Nanobody mutations against a KTSC domain-containing protein

The target is a KTSC domain-containing protein from Sphingomonadales, and the binder is a nanobody. Residues are numbered sequentially along each chain.

Target sequence: MRAAKLNSSAIARILYDDEARTLSIWFHGSGRYVYFDVPREVFDSLRDAPSAGLYFRDKVKGRYRCISDPDRKRFRPADAA

Starting nanobody sequence: QVKLQESGGGLVQPGGSLRLSCASSVPDFRDAPFGWYRQAPGKQRELVAGINPDGGTNYADSVKGRFTISRDDAKNTVFLQMNSLTTEDTAVYYCNAAILIRGIPKAYWGQGTQVTVSS

In silico complex, binder last:
């Protein structure tokens, strides 16, 4: 699994599972969202984007199946295990 | 026990249409995202279409404008309407559901239904 803490006003943390091809995003002030069938390149680009919030809006939002998990508000070490 | 059962596959001529169905016993069907995948001989399985609980959809570029995913929450069924079929659409089509179990993503797969486009 690949995790990154972002310096973003919108996104606190991201996690990518290479085997499942899932991208988890923890937004500030809300819980986790899990996006399915996400290419690894999208994770890398989101991690490295000058504005992660704008990249998410333009390249991720509405483009993938997703599940909201509002009760999982904080990234934990077990999430990356 | 969660089960997904595809139906509606078969043999069709180029330019024809088929409608696939996926009957699902997923708990809380209304809250689950679904997808259709396909695998042609010698190729990797690929996502064809996805649908979220809010009705939002997404499609592979190769099927945009020809295929439509939909859901009937009252019947716990997901559909794939396939129009203007070509031989490149020949594959086994799989239904997939995604849920969270104790915060962990879990996927369920159907057994698949064969679609063959041939003159």
């Amino acid at each position: 699994m690949r995790a990154a803490k972002l310096n973003s006003s919108a996104i606190a943390r991201i996690l990518y599972d290479d085997e499942a091809r899932t991208l988890s995003i923890w937004f500030h002030g809300s819980g986790r969202y899990v996006y399915f069938d996400v290419p690894r390149e999208v994770f890398d680009s989101l991690r490295d984007a000058p504005s992660a919030g704008l990249y998410f809006r333009d390249k991720v939002k509405g483009r993938y199946r997703c599940i909201s998990d509002p009760d999982r508000k904080r990234f934990r070490p077990a999430d990356a295990a | 026990q969660v089960k997904l059962q595809e139906s509606g596959g078969g043999l069709v001529q180029p330019g024809g249409s088929l409608r696939l169905s996926c009957a699902s016993s997923v708990p809380d069907f209304r809250d689950a995202p679904f997808g259709w995948y396909r695998q042609a001989p010698g190729k990797q399985r690929e996502l064809v279409a996805g649908i979220n609980p809010d009705g939002g959809t997404n499609y592979a570029d190769s099927v945009k404008g020809r295929f439509t995913i939909s859901r009937d929450d009252a019947k716990n069924t997901v559909f794939l309407q396939m129009n203007s079929l070509t031989t490149e659409d020949t594959a086994v089509y799989y239904c997939n559901a995604a849920i969270l179990i104790r915060g962990i993503p879990k996927a369920y797969w159907g057994q698949g239904t064969q679609v063959t486009v041939s003159s």

Every structure described here, and every statement about better or worse binding, comes from computer prediction and not from a laboratory measurement.

The first mutant carried G50A in CDR2 together with G103F and I104F in CDR3. Its predicted affinity was lower than that of the starting design, which remained the current lead. In the lead, Gly50 only grazed target Arg65, Ile104 had no steady contact, and the backbone of Gly103 hydrogen-bonded to target Arg32. The mutant's placement on the target could not be predicted reliably, so its new contacts are unknown. The bulk of phenylalanine at position 103 may have disturbed that backbone contact, but the three mutations were not separated.

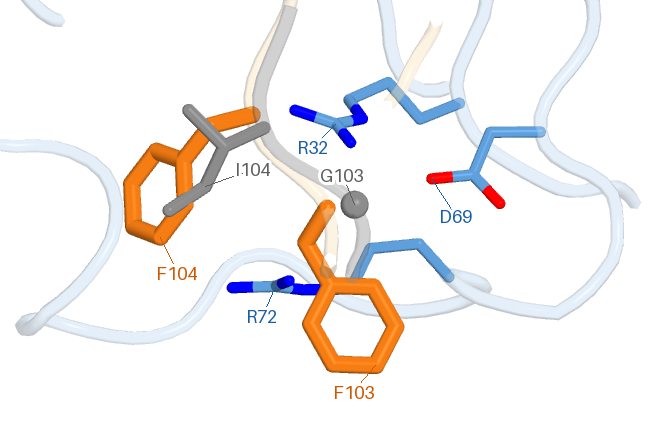
G103F and I104F near target Arg32, Asp69 and Arg72, with old side chains in gray, new ones in orange and the target's residues in blue. Here and below, any dashes link polar atoms that lie close in one sampled model; the text goes by what most predictions agree on, which may be fewer bonds.

The next mutant combined N58K in CDR2 with L100D and P105G in CDR3. It was predicted to bind much worse, and the lead stayed in place. Asn58 had packed against target Arg63, Leu100 against target Ile67 and Asp69, and Pro105 against target Val34 and Phe36. No dependable pose emerged for the mutant. One likely contribution is that glycine has no side chain with which to cover Val34 and Phe36, though any of the three changes could have done the damage.

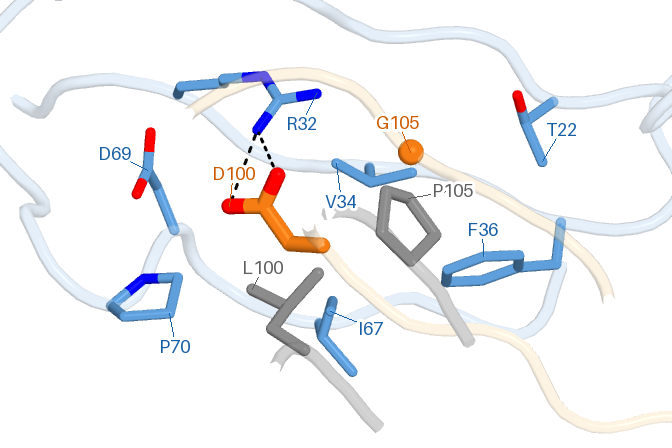
L100D and P105G near target Thr22, Arg32, Val34, Phe36, Ile67, Asp69 and Pro70.

I51K and N58D, both in CDR2, were then joined with G103K in CDR3. Predicted affinity was far lower, so this mutant was set aside. The lead's Ile51 made only slight contact with target Arg65, Asn58 packed on target Arg63, and Gly103 used its backbone to bond with target Arg32. The model was unsure where the mutant sat. The two lysines probably brought positive charge towards arginines, which would repel it; the share of each mutation is unknown.

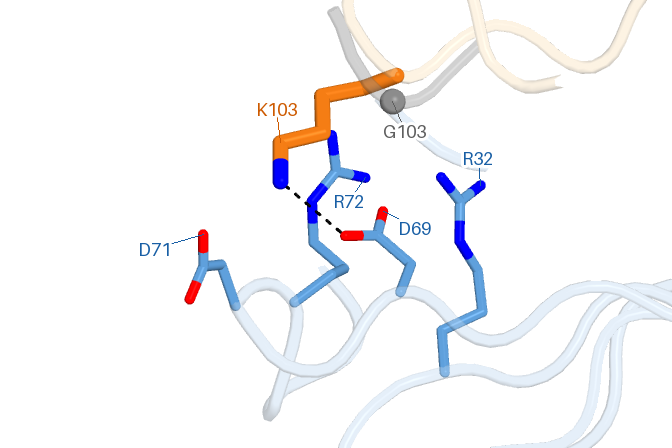
G103K near target Arg32, Asp69, Asp71 and Arg72.

Another mutant held P33R and F34G in CDR1 and G103D in CDR3. This one, too, was predicted to bind far worse, leaving the lead unchanged. Pro33 had packed on target Arg65 and Ile67, while Phe34 touched Arg65 only lightly. Gly103 again supplied the backbone hydrogen bond to target Arg32. With no trustworthy pose, the replacement contacts cannot be described. Arginine at position 33 may have been repelled by Arg65, since both are positively charged, but the result belongs to the whole set.

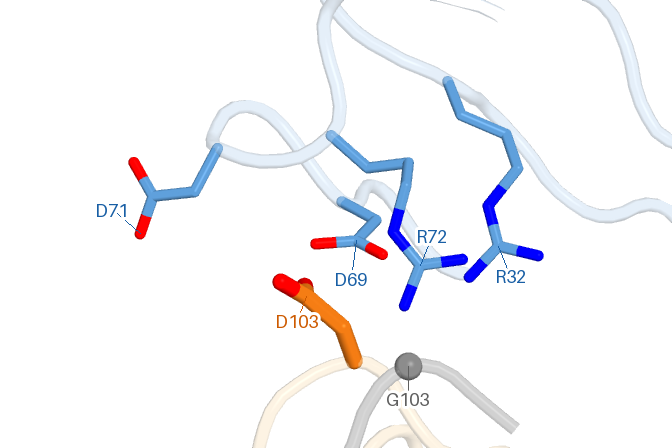
G103D, laid onto the earlier design's pose, near target Arg32, Asp69, Asp71 and Arg72.

P33L in CDR1, G50Y in CDR2 and L100K in CDR3 came next. The outcome was a large drop in predicted affinity, and the lead was kept. Pro33 had covered target Arg65 and Ile67, Gly50 had lain lightly against Arg65, and Leu100 had packed on target Ile67 and Asp69. The mutant's own contacts could not be modelled with confidence. Lysine could in principle attract Asp69, yet its charge is probably a poor substitute for leucine beside the nonpolar Ile67. Which mutation mattered most was not resolved.

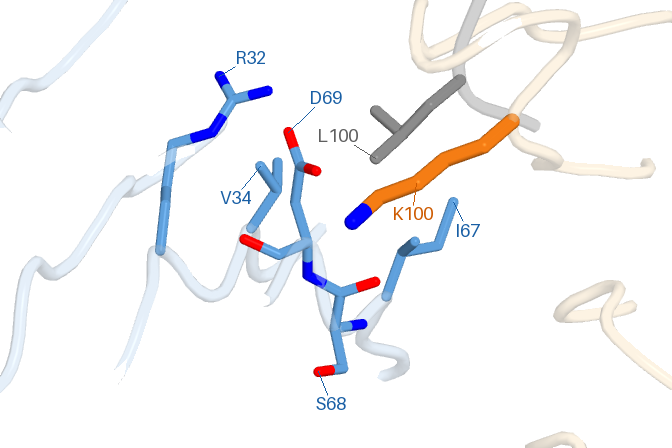
L100K, laid onto the earlier design's pose, near target Arg32, Val34, Ile67, Ser68 and Asp69.

Three CDR2 mutations, G50R, I51F and P53I, were tested together. The mutant was predicted to bind worse, and it did not replace the lead. All three original residues had only marginal contacts: Gly50 and Ile51 with target Arg65, and Pro53 with target Cys66. The new arrangement remained uncertain. Arginine at position 50 would place like charge near Arg65, a plausible but unproven reason for the loss.

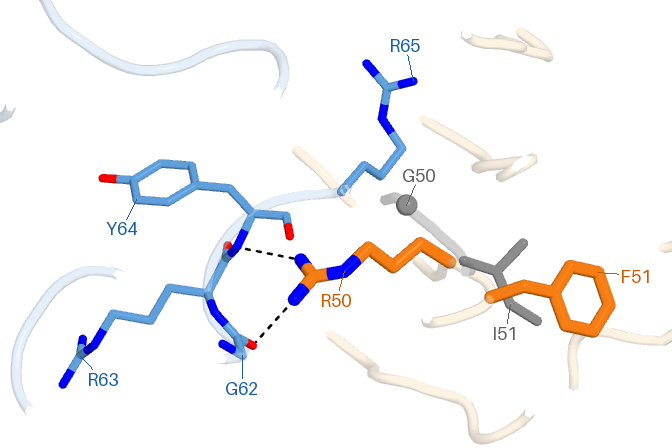
G50R and I51F near target Gly62, Arg63, Tyr64 and Arg65.

A four-part mutant had I51Q and N52Q in CDR2, plus L100E and G103T in CDR3. Its predicted affinity was much lower, and the lead survived. Here the side chain of Asn52 had hydrogen-bonded to the backbone of target Tyr64 and Cys66 while also packing on target Arg65. Leu100 had packed on target Ile67 and Asp69, Gly103 had held Arg32 through its backbone, and Ile51 had contributed little. The mutant had no reliable pose. Glutamate shares its negative charge with Asp69, so repulsion there is likely, though not isolated.

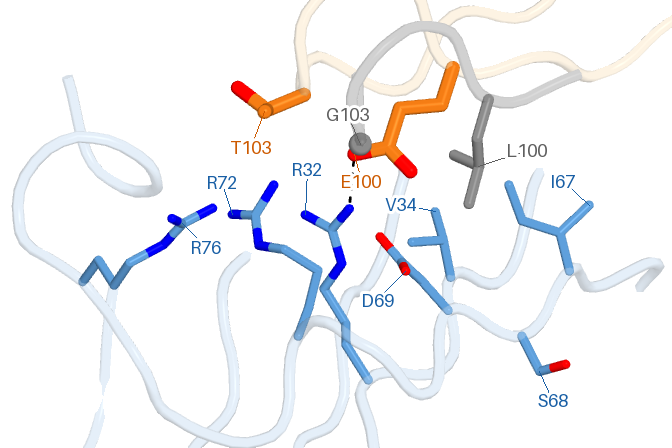
L100E and G103T near target Arg32, Val34, Ile67, Ser68, Asp69, Arg72 and Arg76.

The following mutant had one mutation, A107T, late in CDR3. Predicted affinity was far higher, and this mutant became the current lead. Ala107 had made no steady contact with the target, whereas Thr107 packed on target Phe36. Threonine is larger than alanine, and its extra methyl group probably helped it meet the aromatic ring. Because nothing else was changed, the predicted gain can be assigned to this position.

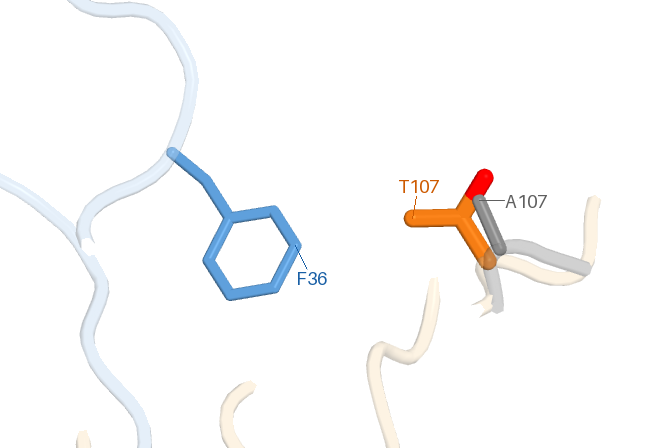
A107T near target Phe36.

With Thr107 in place, G35Y in CDR1, N52Y in CDR2 and I99L in CDR3 were introduced together. This mutant was predicted to bind far worse and was dropped. Gly35 and Ile99 had only slight contacts, with target Arg65 and Ile67 respectively. Asn52 had the larger role, bonding to the backbone of Tyr64 and Cys66 and packing on Arg65. No firm pose was obtained. Tyrosine is much larger than asparagine and may not have fitted there, but the blame cannot be divided among the three.

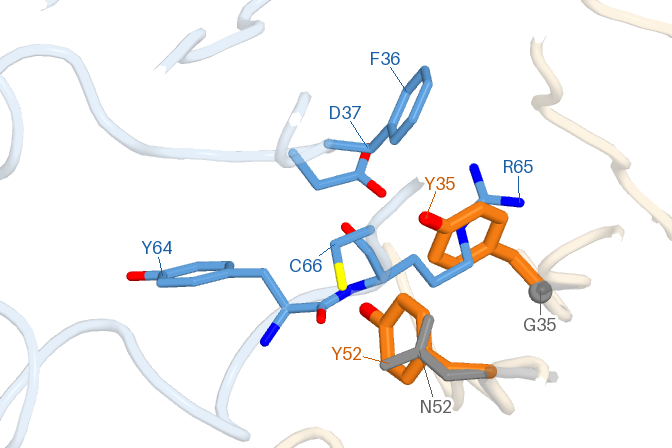
N52Y and G35Y, laid onto the earlier design's pose, near target Phe36, Asp37, Tyr64, Arg65 and Cys66.

K106R was a single mutation in CDR3. Predicted affinity was essentially unchanged, and the lead was not replaced. Neither Lys106 nor Arg106 had a steady contact with the target. Both side chains are long and positively charged, so a neutral result seems reasonable.

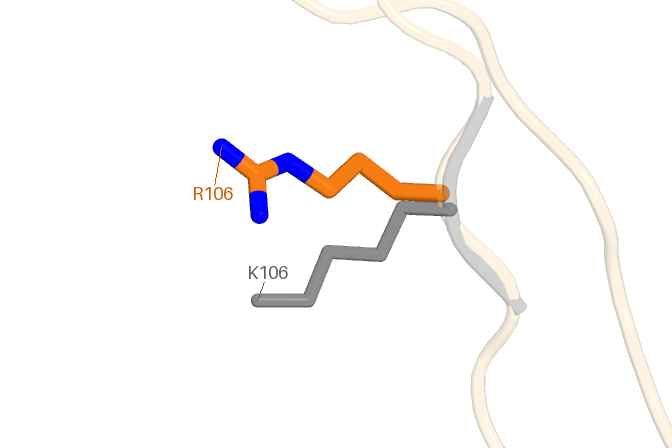
K106R, with no target residue close enough to be drawn.

N52E tested the CDR2 asparagine on its own. The mutant was predicted to bind much worse, so Asn52 was retained. Its side chain had bonded to the backbone of target Tyr64 and Cys66 and packed on target Arg65. The model could not place Glu52 reliably. A negative charge might be expected to suit Arg65, so simple charge matching does not explain the result; the greater size of glutamate is one possible cause. Here the large predicted loss does belong to a single mutation.

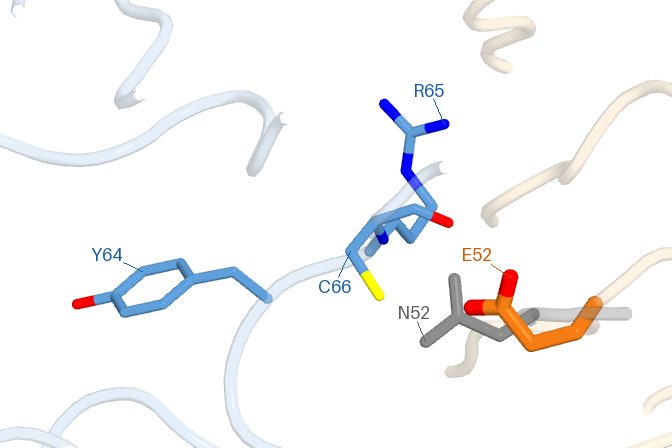
N52E near target Tyr64, Arg65 and Cys66.

I99T, in CDR3, was also made alone. Predicted affinity held about level, and the current lead stayed as it was. Ile99 had touched target Ile67 lightly; Thr99 lightly touched both Phe36 and Ile67. The position contributed little contact either way, which probably explains why a smaller, more polar side chain was tolerated.

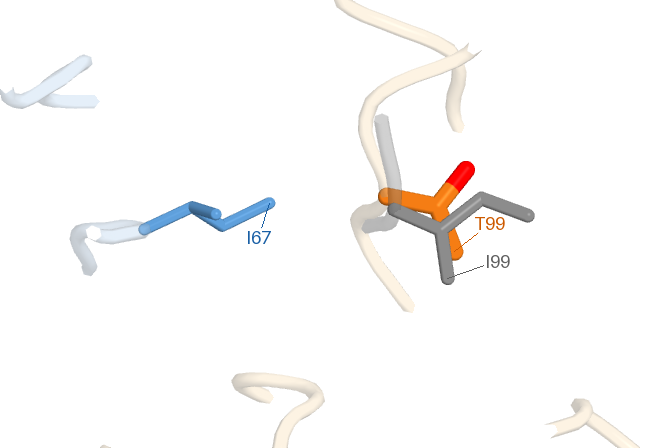
I99T near target Ile67.

The next CDR3 mutation was A98E. It was predicted to bind worse, and the lead was retained. Ala98 had packed on target Phe36. Glu98 kept that contact and added a salt bridge to target Arg65, while Pro33 gained packing on Phe36. Elsewhere, Tyr37 and Leu47 stopped packing on target Asp37, and Asn96 lost a backbone hydrogen bond to Arg65. The new salt bridge probably did not compensate for those losses.

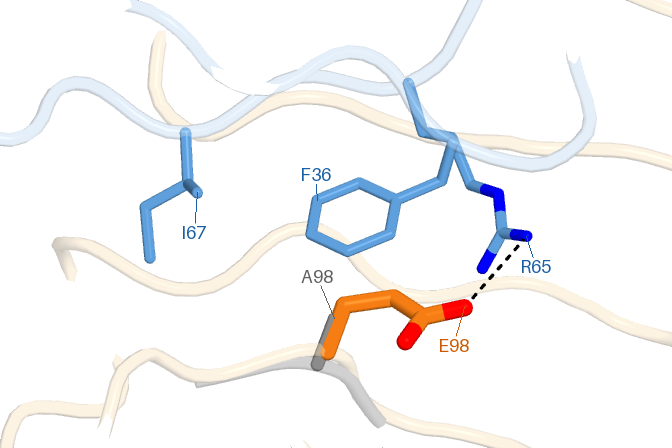
A98E near target Phe36, Arg65 and Ile67.

P53T altered a CDR2 residue at the edge of the contact area. No real change in predicted affinity followed, and the lead was left alone. Pro53 had brushed target Cys66, whereas Thr53 had no steady contact. So little was at stake in the original contact that its loss probably cost almost nothing.

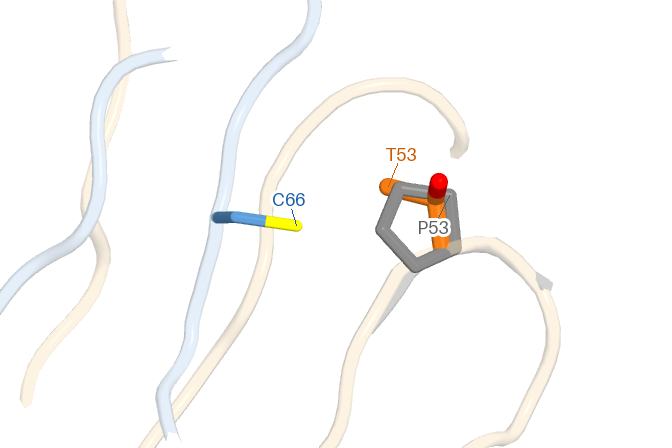
P53T near target Cys66.

D31K in CDR1 was combined with A97R and I99T in CDR3. Predicted affinity was higher, and this mutant became the current lead. Lys31 had no steady contact, as had been true of Asp31. Position 97 still touched target Arg65 only lightly, and Thr99 again grazed Phe36 and Ile67. Nearby, Leu100 gained packing on target Val34 and Pro105 on target Thr22. The added nonpolar contact with Val34 may have helped. I99T had been neutral alone, but the contacts do not show whether D31K, A97R or the combination produced the gain.

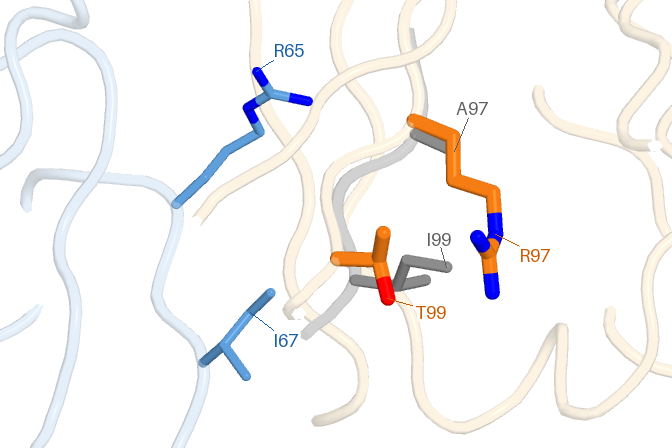
I99T and A97R near target Arg65 and Ile67.

On that background, the next mutant held P33A in CDR1, N58H in CDR2, and R97A and L100I in CDR3, with R97A restoring the original alanine. It was predicted to bind better and took over as the current lead. Ala33 still packed on target Arg65 and Ile67, and Ile100 kept leucine's contacts with Val34, Ile67 and Asp69. His58 changed more: its side chain hydrogen-bonded to the backbone of target Arg63 and packed on Arg63, Tyr64 and Arg65. Asn52 gained packing on Cys66 but lost its bond to the Tyr64 backbone, and Pro53 gained packing on Ile67. Leu47's packing on Asp37 and Arg102's backbone bond to Arg72 also disappeared. Histidine, both polar and aromatic, plausibly suited its mixed surroundings, though the gain belongs to the set.

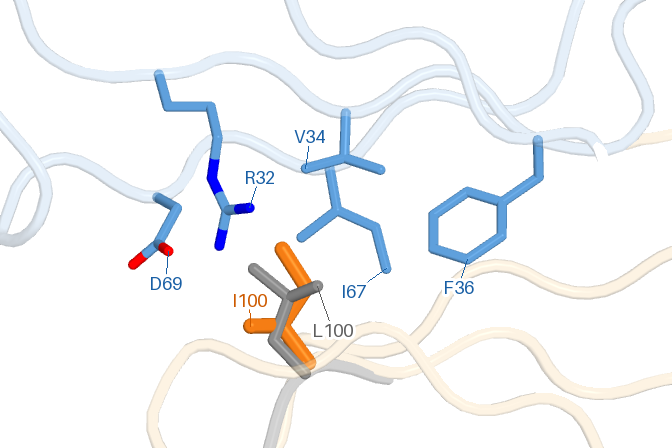
L100I near target Arg32, Val34, Phe36, Ile67 and Asp69.

A33S in CDR1, H58D in CDR2, and A97V and A98N in CDR3 were then made together. Predicted affinity fell sharply, and the lead remained. Ser33 hydrogen-bonded to target Arg65 through both backbone and side chain, but no longer packed on Ile67. Asp58 lost every steady contact that His58 had made. Val97 and Asn98 kept their predecessors' contacts, while Tyr37 lost its hydrogen bond to target Asp37 and Asn52 its packing on Arg65 and Cys66. Aspartate is smaller than histidine and lacks its ring, a probable part of the loss.

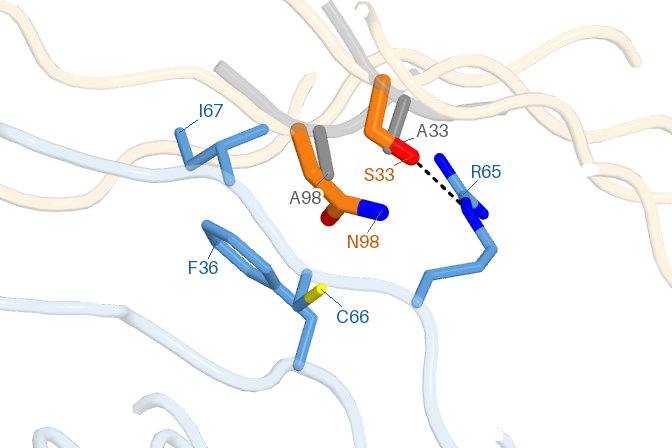
A33S and A98N near target Phe36, Arg65, Cys66 and Ile67.

Another four-part mutant joined T57N in CDR2 with T99I, I100P and T107S in CDR3. It was predicted to bind far worse, so none of these changes was kept. Pro100 packed only on target Ile67, without the earlier contacts to Val34 and Asp69. Ser107 lost steady contact with Phe36, and Ala33 stopped packing on Arg65 and Ile67. Tyr37 gained packing on Arg65. Residues 57 and 99 had touched the target only slightly. Serine lacks threonine's methyl group, which may explain the lost Phe36 contact, but the overall drop cannot be pinned to one mutation.

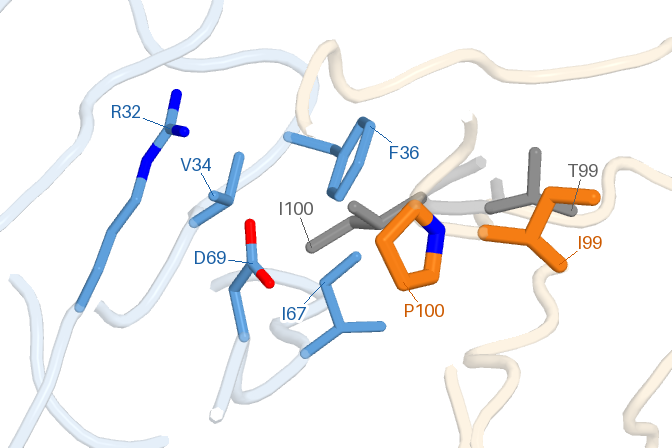
I100P and T99I near target Arg32, Val34, Phe36, Ile67 and Asp69.

The last mutant changed four CDR3 residues: N96L, A97V, A98R and G103S. Its predicted affinity was much lower, and the lead stood. Asn96 had hydrogen-bonded to target Arg65 through both backbone and side chain, Ala98 had packed on Phe36, and Gly103's backbone had held Arg32. Ala97 had made only light contact. The mutant's pose was unreliable. Leucine's side chain cannot form hydrogen bonds, so N96L probably removed one useful contact, though its separate effect is unknown.

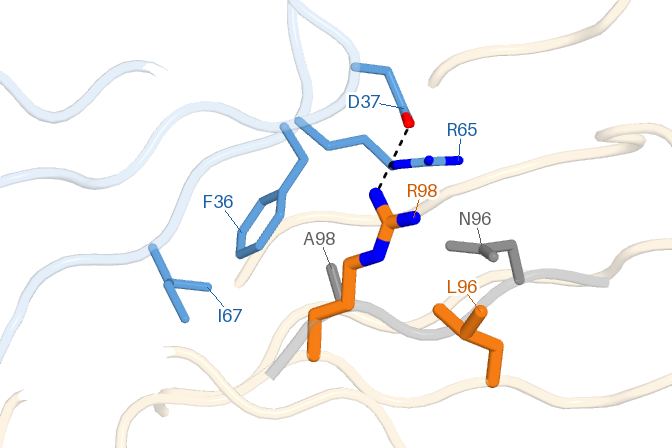
A98R and N96L near target Phe36, Asp37, Arg65 and Ile67.

The best design overall was therefore the mutant that brought in P33A, N58H, R97A and L100I. Compared with the start, it carries D31K, P33A, N58H, I99T, L100I and A107T, and its predicted affinity is far higher.

Final nanobody sequence: QVKLQESGGGLVQPGGSLRLSCASSVPDFRKAAFGWYRQAPGKQRELVAGINPDGGTHYADSVKGRFTISRDDAKNTVFLQMNSLTTEDTAVYYCNAATIIRGIPKTYWGQGTQVTVSS

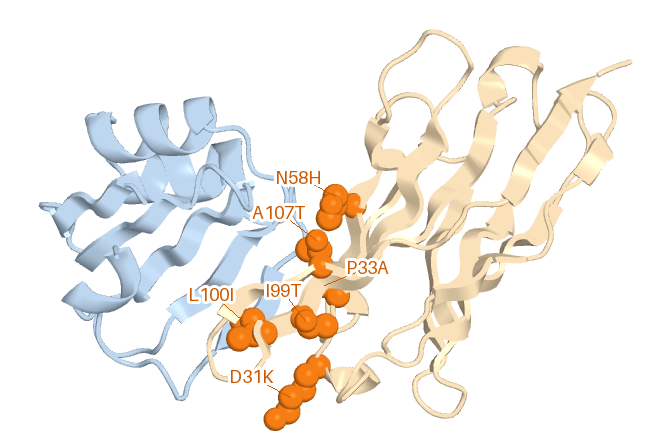
The whole final complex, with the target in pale blue, the binder in pale orange and the side chains that differ from the start as orange spheres.

For this target, the predictions favor a CDR3 that covers Val34, Phe36 and Ile67 with compact, largely nonpolar side chains. Position 100 suits leucine or isoleucine; mutants with acids, lysine or proline there did poorly, always alongside other changes. Threonine at 107 has the clearest support, having been tested alone, and proline at 105 looks worth keeping. Small alanine fits at 98, where glutamate alone was unfavorable despite its salt bridge.

Around Arg63 to Cys66, the binder needs hydrogen bonds as well as packing. Asn52 is the firmest requirement, since glutamate alone was strongly unfavorable. Asn96 also appears useful, and histidine at 58 looks better suited than lysine or aspartate, though those comparisons came from combined mutants. Position 33 accepts proline or alanine. Glycine at 103 offers its backbone to Arg32, and every mutant that replaced it did worse, though never through that change alone.

Extra positive charge beside the target's arginines deserves caution, but matching charges is no guarantee of improvement. Positions 53, 99 and 106 each tolerated a single substitution with little predicted effect, so they offer room for change more than a clear route to stronger binding.